Antibody substitutions against an ArnR1-like winged helix-turn-helix protein

Our target is an ArnR1-like winged helix-turn-helix domain-containing protein from Flavobacterium dankookense, and the sequence we use may be just one domain of it.

Target sequence: MMIKQYIVYIIQMFNFKLKEMNYKIIILKIFKENQTLGVHKLDRLFHDVVDFSISWVPILQEMREENLVKKNGYEITKKGIEYLQKNSN

The binder is an antibody Fv, made of a heavy and a light variable domain.

Starting design: VH: QVQLQESGAELMKPGASVKLSCKTSGYTFTDQFIEWLKQRPGHGLEWVGEIYLGNGRTKYNEKFKGRATFTADTSSNMAYMQLSSLTTEDSAIYYCARPDVETTSAFAYWGQGTSVTVSS VL: DIVMTQSPSSLSVSAGEKVTLSCKSSQSLFRSDLNYNFLAWYQQKPGQAPKLLIYGASDRYSGVPDRFTGSGSGTDFTLTISSVQAEDLAVYYCQNNAKYPFTFGAGTKLELK

Folding the sequences together gives this model.
């Protein structure tokens, strides 16, 4: 009983992490492919491929904390480029 | 400083196709969304769809999907809308517009409109 | 599709009067993650293209006189003209720019007596 519930929990955590990684990849591609960005442009480009119920705002905040993008503005870092290369193929 | 200049009036027969143009002026043509709108007398404004000029991505209102086609030519700063299988219900003024994406996603800049008349 | 409902359909007032136009959306236009209402108001004078008046429900676009005030949030929005001028003769449209397709209300026609 307890082992079965623990396995379900681990699977749910893995699926959540995988979805979050996919959203980060989408955002990094948008950052890399566009010379200028802002809130409204990012929102349109993100929701072209991601359902409107998913917010990019907390995901971007986490990406800034992880230094995948710069703390201010809309600029990909070297770490962000490496993350994209490692996880896009 | 952003300006949108649309093509001239079109007189069409039912069943034909029309191609409308929208010339933009600005530093970064490929950094723009171009919105297309239809306005019939008594029916208000209707969004036909949009094209993002950075990657050619299009989004169509389902009412026009399959009949409307958006294209662009970056060398001439031209966006186009082709509307096929015309009926008298397509008689309208068609606008191109774009947002001022630094400020809002609302449509800040508008062309002067192109009148399309479809009659037998 | 988000349905935009405007009322009244037409309105006749004297110059200098205060006017209030209503716009209601079938779904919320408020994005809590952005703290932003994706609602715009446009003015269209006879024979002209629409002009952006208000974005974000309450923000005046550049060059818009301060007699135009947008308010409301979520599904209920208002455009107020504090003292109507002769040049305000137009049709006023509200628009959803939150979700595809970007839908417009049917408009409110403002006429001066």
């Amino acid at each position: 009983m307890m082992i079965k519930q623990y396995i379900v929990y681990i699977i749910q955590m893995f699926n959540f992490k995988l979805k979050e990684m996919n959203y980060k990849i989408i955002i990094l591609k948008i950052f890399k492919e566009n010379q200028t960005l802002g809130v409204h442009k990012l929102d349109r480009l993100f929701h072209d491929v991601v359902d409107f119920s998913i917010s990019w705002v907390p995901i971007l905040q986490e990406m800034r904390e992880e230094n995948l993008v710069k703390k201010n503005g809309y600029e990909i870092t070297k770490k962000g480029i490496e993350y994209l290369q490692k996880n896009s193929n | 400083q952003v300006q949108l200049q649309e093509s001239g009036a079109e007189l069409m027969k039912p069943g034909a196709s029309v191609k409308l143009s929208c010339k933009t002026s600005g530093y970064t043509f490929t950094d723009q969304f171009i919105e297309w709108l239809k306005q019939r007398p008594g029916h208000g404004l209707e969004w036909v769809g949009e094209i993002y000029l950075g990657n050619g991505r299009t989004k169509y209102n389902e009412k026009f999907k399959g009949r409307a086609t958006f294209t662009a030519d970056t060398s001439s700063n031209m966006a186009y809308m082709q509307l096929s299988s015309l009926t008298t219900e397509d008689s309208a003024i068609y606008y191109c517009a774009r947002p001022d994406v630094e400020t809002t996603s609302a449509f800040a800049y508008w062309g002067q409109g192109t009148s399309v008349t479809v009659s037998s | 599709d988000i349905v935009m409902t405007q009322s009244p359909s037409s309105l006749s007032v004297s110059a200098g009067e205060k006017v209030t136009l209503s716009c209601k959306s079938s779904q919320s236009l408020f994005r809590s993650d952005l703290n932003y209402n994706f609602l715009a108001w446009y003015q269209q004078k006879p024979g002209q293209a629409p002009k952006l008046l208000i974005y974000g429900a309450s923000d005046r676009y550049s060059g818009v006189p301060d007699r135009f005030t947008g308010s409301g949030s979520g599904t209920d929005f208002t455009l107020t003209i504090s003292s109507v001028q002769a040049e305000d003769l137009a049709v006023y449209y509200c628009q959803n720019n939150a979700k595809y397709p970007f839908t417009f209300g049917a408009g409110t026609k403002l006429e001066l007596k």

The site centres on a helical stretch of the target that displays His40, Lys41, Asp43, Arg44, Leu45 and Asp48. Around this strongly charged core lie the loop residues Asn34, Thr36, Phe52 and Ser55, and a hydrophobic patch of Val39, Trp56 and Val57.

Antibody residues always carry the label heavy or light, and all others belong to the target. Numbering runs sequentially along each chain and follows no antibody scheme. Every structure and outcome here comes from computation, not from experiment. Each trial modifies the best design so far, which we call the reference, and is compared with it.

Trial 1. Heavy Phe33→Met ranks worse than the starting design, which stays the reference. In CDR-H1, the phenylalanine rests against the target's Arg44 and Leu45, and methionine reaches the same two residues. The partners alone therefore don't explain the drop. A plausible inference is that a flat, rigid ring fits against the arginine better than a flexible chain does.

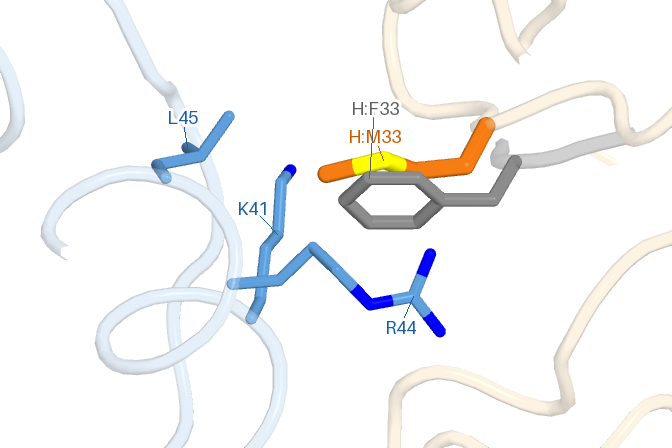
Heavy Phe33→Met beside Lys41, Arg44 and Leu45, with the old side chain gray, the new one orange and the target's residues blue. Throughout, dashed lines are the polar contacts of just the one model drawn; the text counts only contacts that most of the models share.

Trial 2. We combine heavy Asp31→Glu with light Leu34→Ser, and predicted affinity decreases sharply. In the reference, the CDR-H1 aspartate hydrogen-bonds to Thr36 and forms a salt bridge with Lys41, while the CDR-L1 leucine nestles against Val39, Trp56 and Val57. The variant cannot be placed reliably on the target, so we have no new contacts to read. Glutamate keeps the charge, whereas serine gives up a hydrophobic side chain. That makes the serine the likelier cause, though this pair cannot prove it.

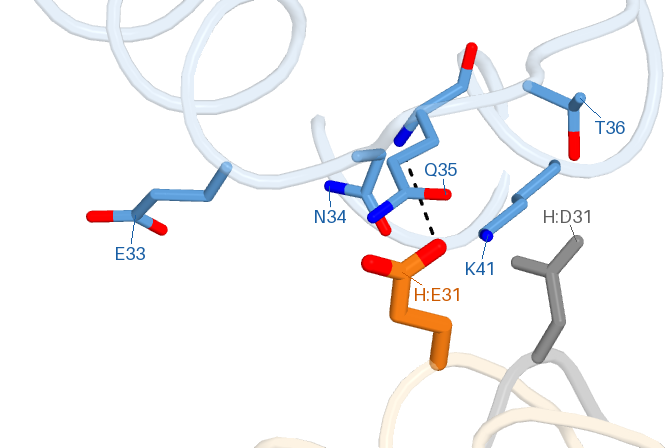
Heavy Asp31→Glu near the target's Glu33, Asn34, Gln35, Thr36 and Lys41.

Trial 3. Light Arg31→Leu is expected to be a much weaker binder. This CDR-L1 arginine makes a salt bridge with Asp43, and with leucine in its place the modelled complex becomes uncertain. Leucine is shorter and uncharged, with nothing to offer a carboxylate. Since the substitution stands alone, we can infer that the arginine matters, probably through that charge pair.

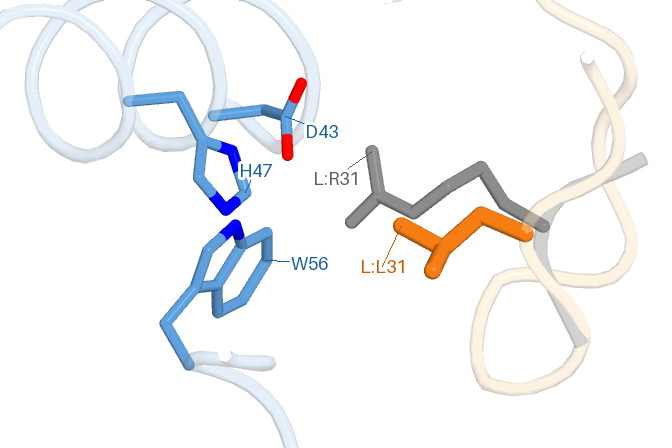
Light Arg31→Leu with the target's Asp43, His47 and Trp56.

Trial 4. Together, heavy Arg57→Phe and light Phe38→Trp underperform in silico. In CDR-H2, the phenylalanine still lies against Asp48 but cannot keep the arginine's salt bridge to it. In CDR-L1, tryptophan retains the contact with His40 and extends to Asp43, while light Tyr100 picks up a hydrogen bond to Asp48. The added contacts bring no net gain, and we cannot say which substitution is responsible for the decline.

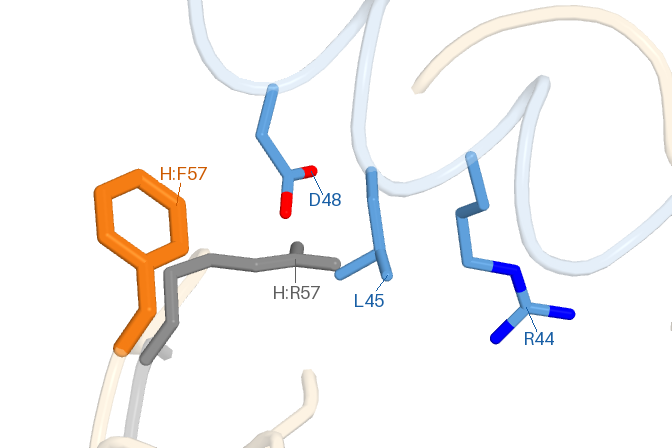
Heavy Arg57→Phe with the target's Arg44, Leu45 and Asp48.

Trial 5. Heavy Phe33→Thr ranks far lower. Where the ring covers Arg44 and Leu45, we now have a small, polar side chain, and no dependable binding arrangement emerges. Methionine at least reaches both residues, and its penalty is milder. The two results suggest that this position needs nonpolar bulk, preferably aromatic.

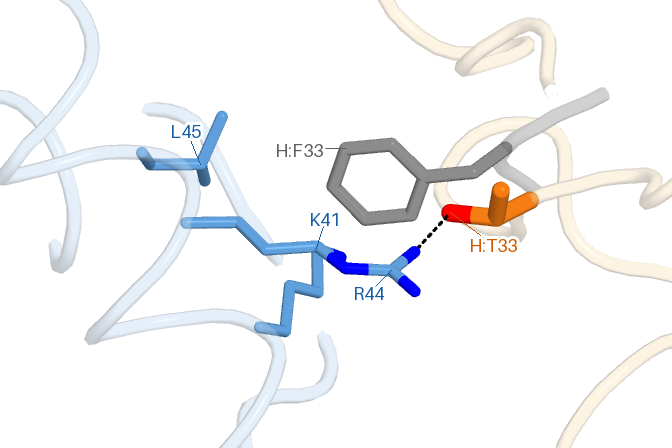
Heavy Phe33→Thr beside the target's Lys41, Arg44 and Leu45.

Trial 6. With heavy Glu35→Tyr and heavy Lys59→Tyr, predicted affinity decreases steeply. The CDR-H1 glutamate is one of two acids forming salt bridges with Arg44, while the CDR-H2 lysine only grazes Asp48. The double variant has no trustworthy position on the target. Replacing an acid beside Arg44 with a bulky neutral ring could be the trouble, but neither tyrosine is tested separately.

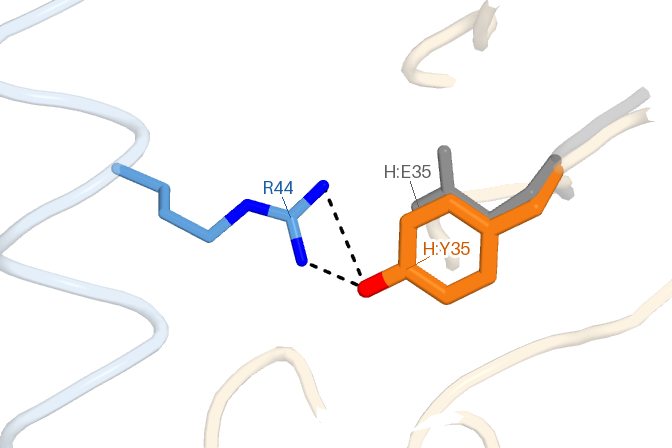
Heavy Glu35→Tyr next to the target's Arg44.

Trial 7. Heavy Gln32→Tyr ranks better and becomes the reference. Neither side chain at this CDR-H1 position makes a lasting contact with the target, so direct interactions do not explain the gain. The ring might help to shape a loop whose neighbouring residues do reach the target, but that is conjecture.

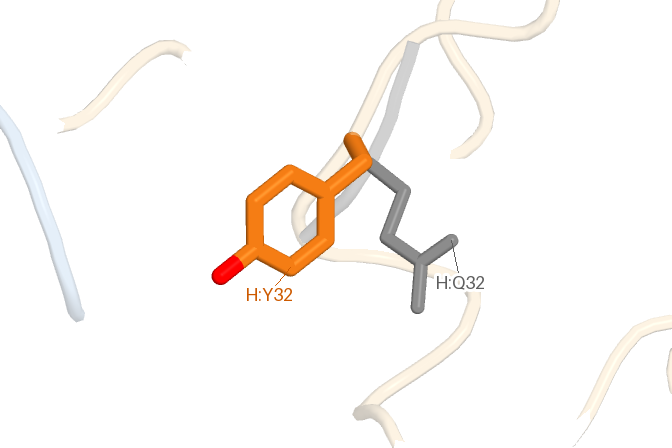
Heavy Gln32→Tyr, with no target residue close enough to be drawn.

Trial 8. The pairing of heavy Glu102→Ile and light Phe38→Tyr outperforms the reference in silico, and we carry both forward along with heavy Tyr32. In CDR-H3, the glutamate has no stable partner on the target, whereas isoleucine settles against Thr36 and Leu37. On the light chain, tyrosine preserves the ring contact with His40 and adds a hydrogen bond to it, something phenylalanine cannot offer. Meanwhile heavy Phe33 loses touch with Leu45, and light Lys99 with Phe52. Both new interactions make chemical sense, and the credit belongs to the pair.

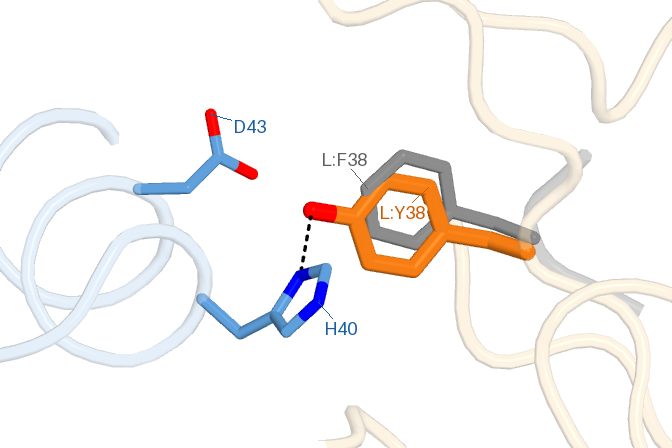
Light Phe38→Tyr with the target's His40 and Asp43.

Trial 9. Heavy Arg57→Asn ranks about level with the reference, which we keep. Asparagine gives up the salt bridge and only brushes Asp48. Heavy Lys59 now leans on that aspartate and heavy Phe33 regains Leu45, while a backbone hydrogen bond between heavy Ser105 and Arg44 disappears. The bridge from heavy Arg57 thus seems dispensable, which cautions us against blaming trial 4 on its loss alone.

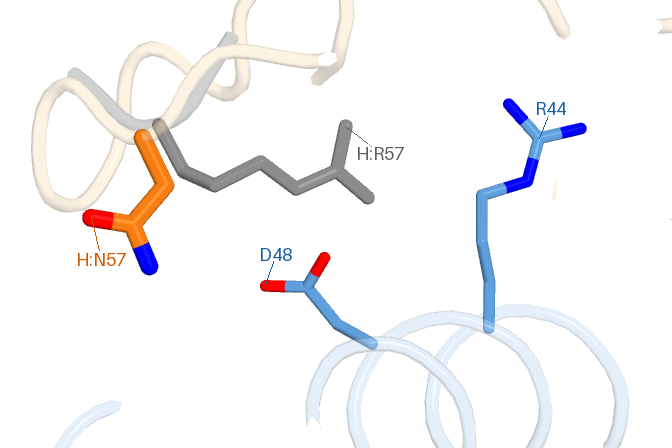
Heavy Arg57→Asn with the target's Arg44 and Asp48.

Trial 10. Light Tyr36→Ser ranks far worse. This CDR-L1 tyrosine lies against His40, which serine scarcely reaches. Other contacts appear, with heavy Thr104 meeting His40 and heavy Phe33 meeting Leu45, and heavy Ser105 trades its backbone hydrogen bond to Arg44 for simple packing. These shifts do not make up the difference. We infer that His40 is best held by a broad ring here, even with light Tyr38 also in contact.

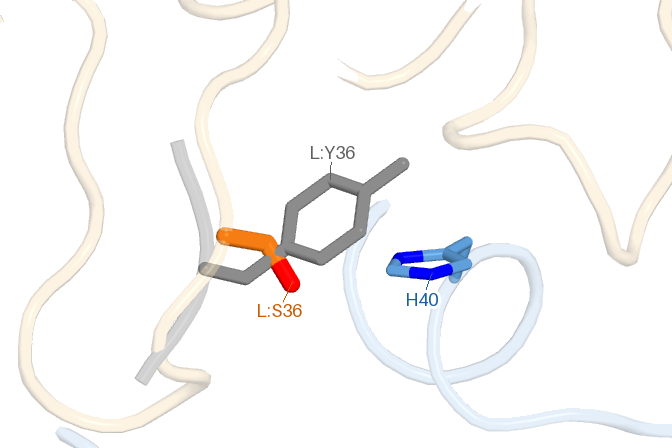
Light Tyr36→Ser beside the target's His40.

Trial 11. Light Phe102→Leu leaves predicted affinity essentially unchanged, and it is not retained. The CDR-L3 phenylalanine touches Arg44, while leucine has no consistent target contact. Elsewhere, heavy Asp31 gains packing against Thr36, and heavy Arg57 loses its packing against Asp48. This ring apparently contributes less than heavy Phe33, although both meet the same arginine.

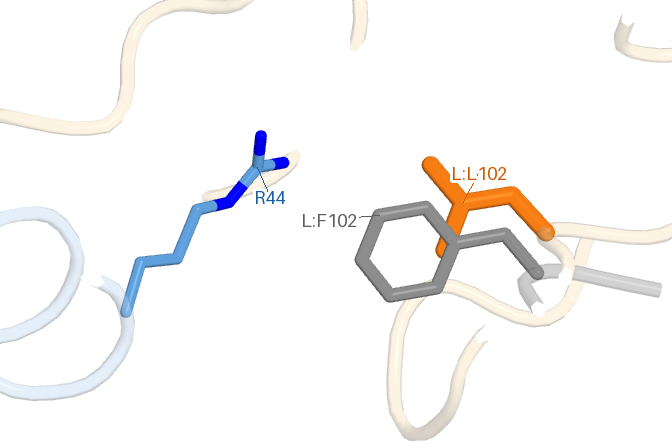
Light Phe102→Leu near the target's Arg44.

Trial 12. Light Phe102→Met also ranks much the same, so the reference stands. Methionine makes only a glancing contact with Arg44. Two different nonaromatic, hydrophobic side chains are now tolerated here, which supports the idea that close contact with the arginine is optional at this position.

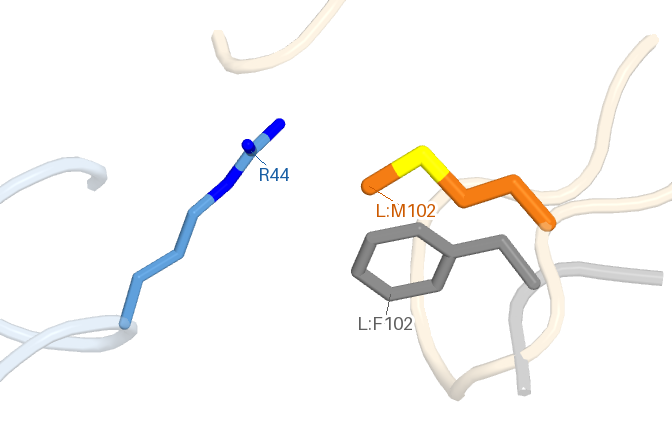
Light Phe102→Met near the target's Arg44.

Trial 13. Heavy Glu50→Trp performs on a par with the reference in silico and is set aside. The CDR-H2 glutamate's salt bridge to Arg44 goes, but tryptophan spreads across Arg44 and Asp48, and heavy Phe33 recovers Leu45. An indole can interact favorably with an arginine, so the new packing may offset the lost charge pair. Heavy Glu35 also remains available as an acidic partner.

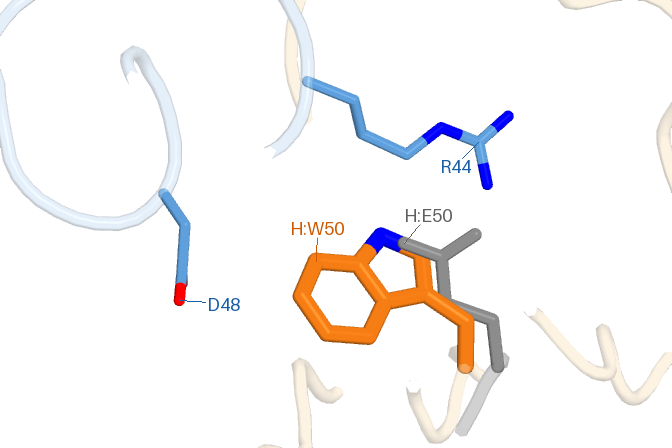
Heavy Glu50→Trp with the target's Arg44 and Asp48.

Trial 14. Heavy Phe33→Leu together with light Leu34→Lys gives what is expected to be a far weaker binder. One substitution removes the ring beside Arg44, and the other puts a charge at the position facing Val39, Trp56 and Val57. No convincing complex is predicted. Either change could be costly, since each position has already featured in lower-ranking variants, and we cannot apportion the loss.

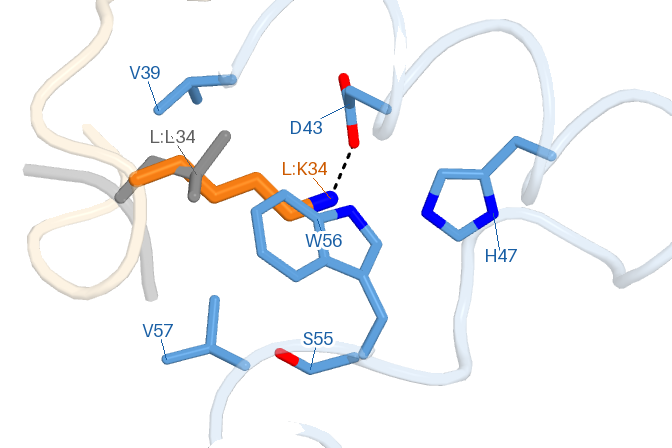
Light Leu34→Lys among the target's Val39, Asp43, His47, Ser55, Trp56 and Val57.

Trial 15. Heavy Thr28→Ala with heavy Asp31→Glu ranks neither appreciably higher nor lower, and the reference holds. Heavy position 28, in CDR-H1, has no persistent target contact before or after. In the reference, the aspartate hydrogen-bonds to Thr36 and has a backbone hydrogen bond with Lys41. The longer glutamate keeps the latter and adds a salt bridge to Lys41. It also lies against Asn34 and Gln35 and hydrogen-bonds to the backbone of Gln35 and Thr36. This richer network brings no net advantage. Its tolerance here does point toward light Leu34→Ser as the problem in trial 2, although the backgrounds differ.

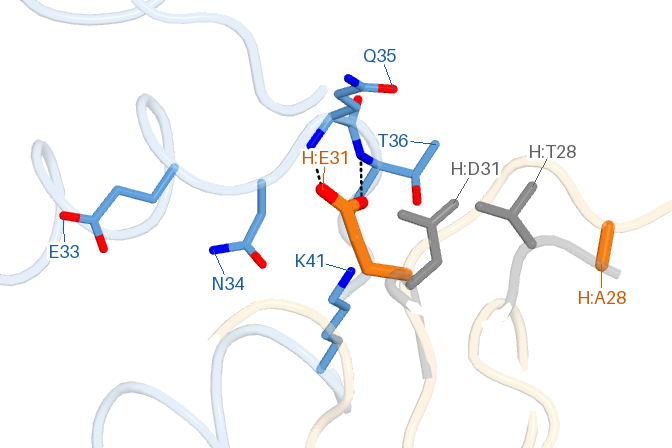
Heavy Asp31→Glu and heavy Thr28→Ala, shown with the target's Glu33, Asn34, Gln35, Thr36 and Lys41.

The best design overall is the one from trial 8, carrying heavy Gln32→Tyr, heavy Glu102→Ile and light Phe38→Tyr. It ranks better than the start, and its modelled interface is of moderate confidence.

Final design: VH: QVQLQESGAELMKPGASVKLSCKTSGYTFTDYFIEWLKQRPGHGLEWVGEIYLGNGRTKYNEKFKGRATFTADTSSNMAYMQLSSLTTEDSAIYYCARPDVITTSAFAYWGQGTSVTVSS VL: DIVMTQSPSSLSVSAGEKVTLSCKSSQSLFRSDLNYNYLAWYQQKPGQAPKLLIYGASDRYSGVPDRFTGSGSGTDFTLTISSVQAEDLAVYYCQNNAKYPFTFGAGTKLELK

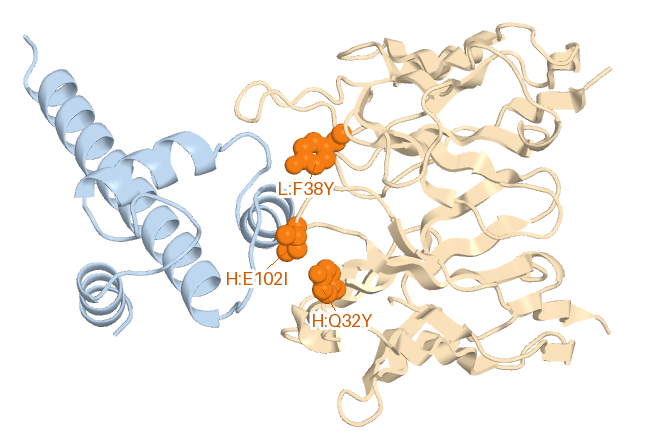
The whole final complex, with the target pale blue, the binder pale orange and the side chains that differ from the start as orange spheres.

So what does this target want from a binder? The clearest preferences in the predictions are an aromatic ring at heavy 33 against Arg44, another at light 36 against His40, and an arginine at light 31 facing Asp43. On evidence from paired substitutions, they also favor a leucine at light 34 for the hydrophobic patch and an acid at heavy 35 for Arg44. They reward the combination of a hydrophobic heavy Ile102 near Thr36 and Leu37 with light Tyr38 hydrogen-bonding to His40, and they prefer tyrosine at heavy 32 for reasons the contacts leave open.

There is some latitude at heavy 31, 50 and 57 and at light 102, though no replacement tried there improves the ranking. The predictions argue against swapping the key rings for small polar residues, removing the charge opposite Asp43 and, more tentatively, putting polar or charged side chains against the hydrophobic patch.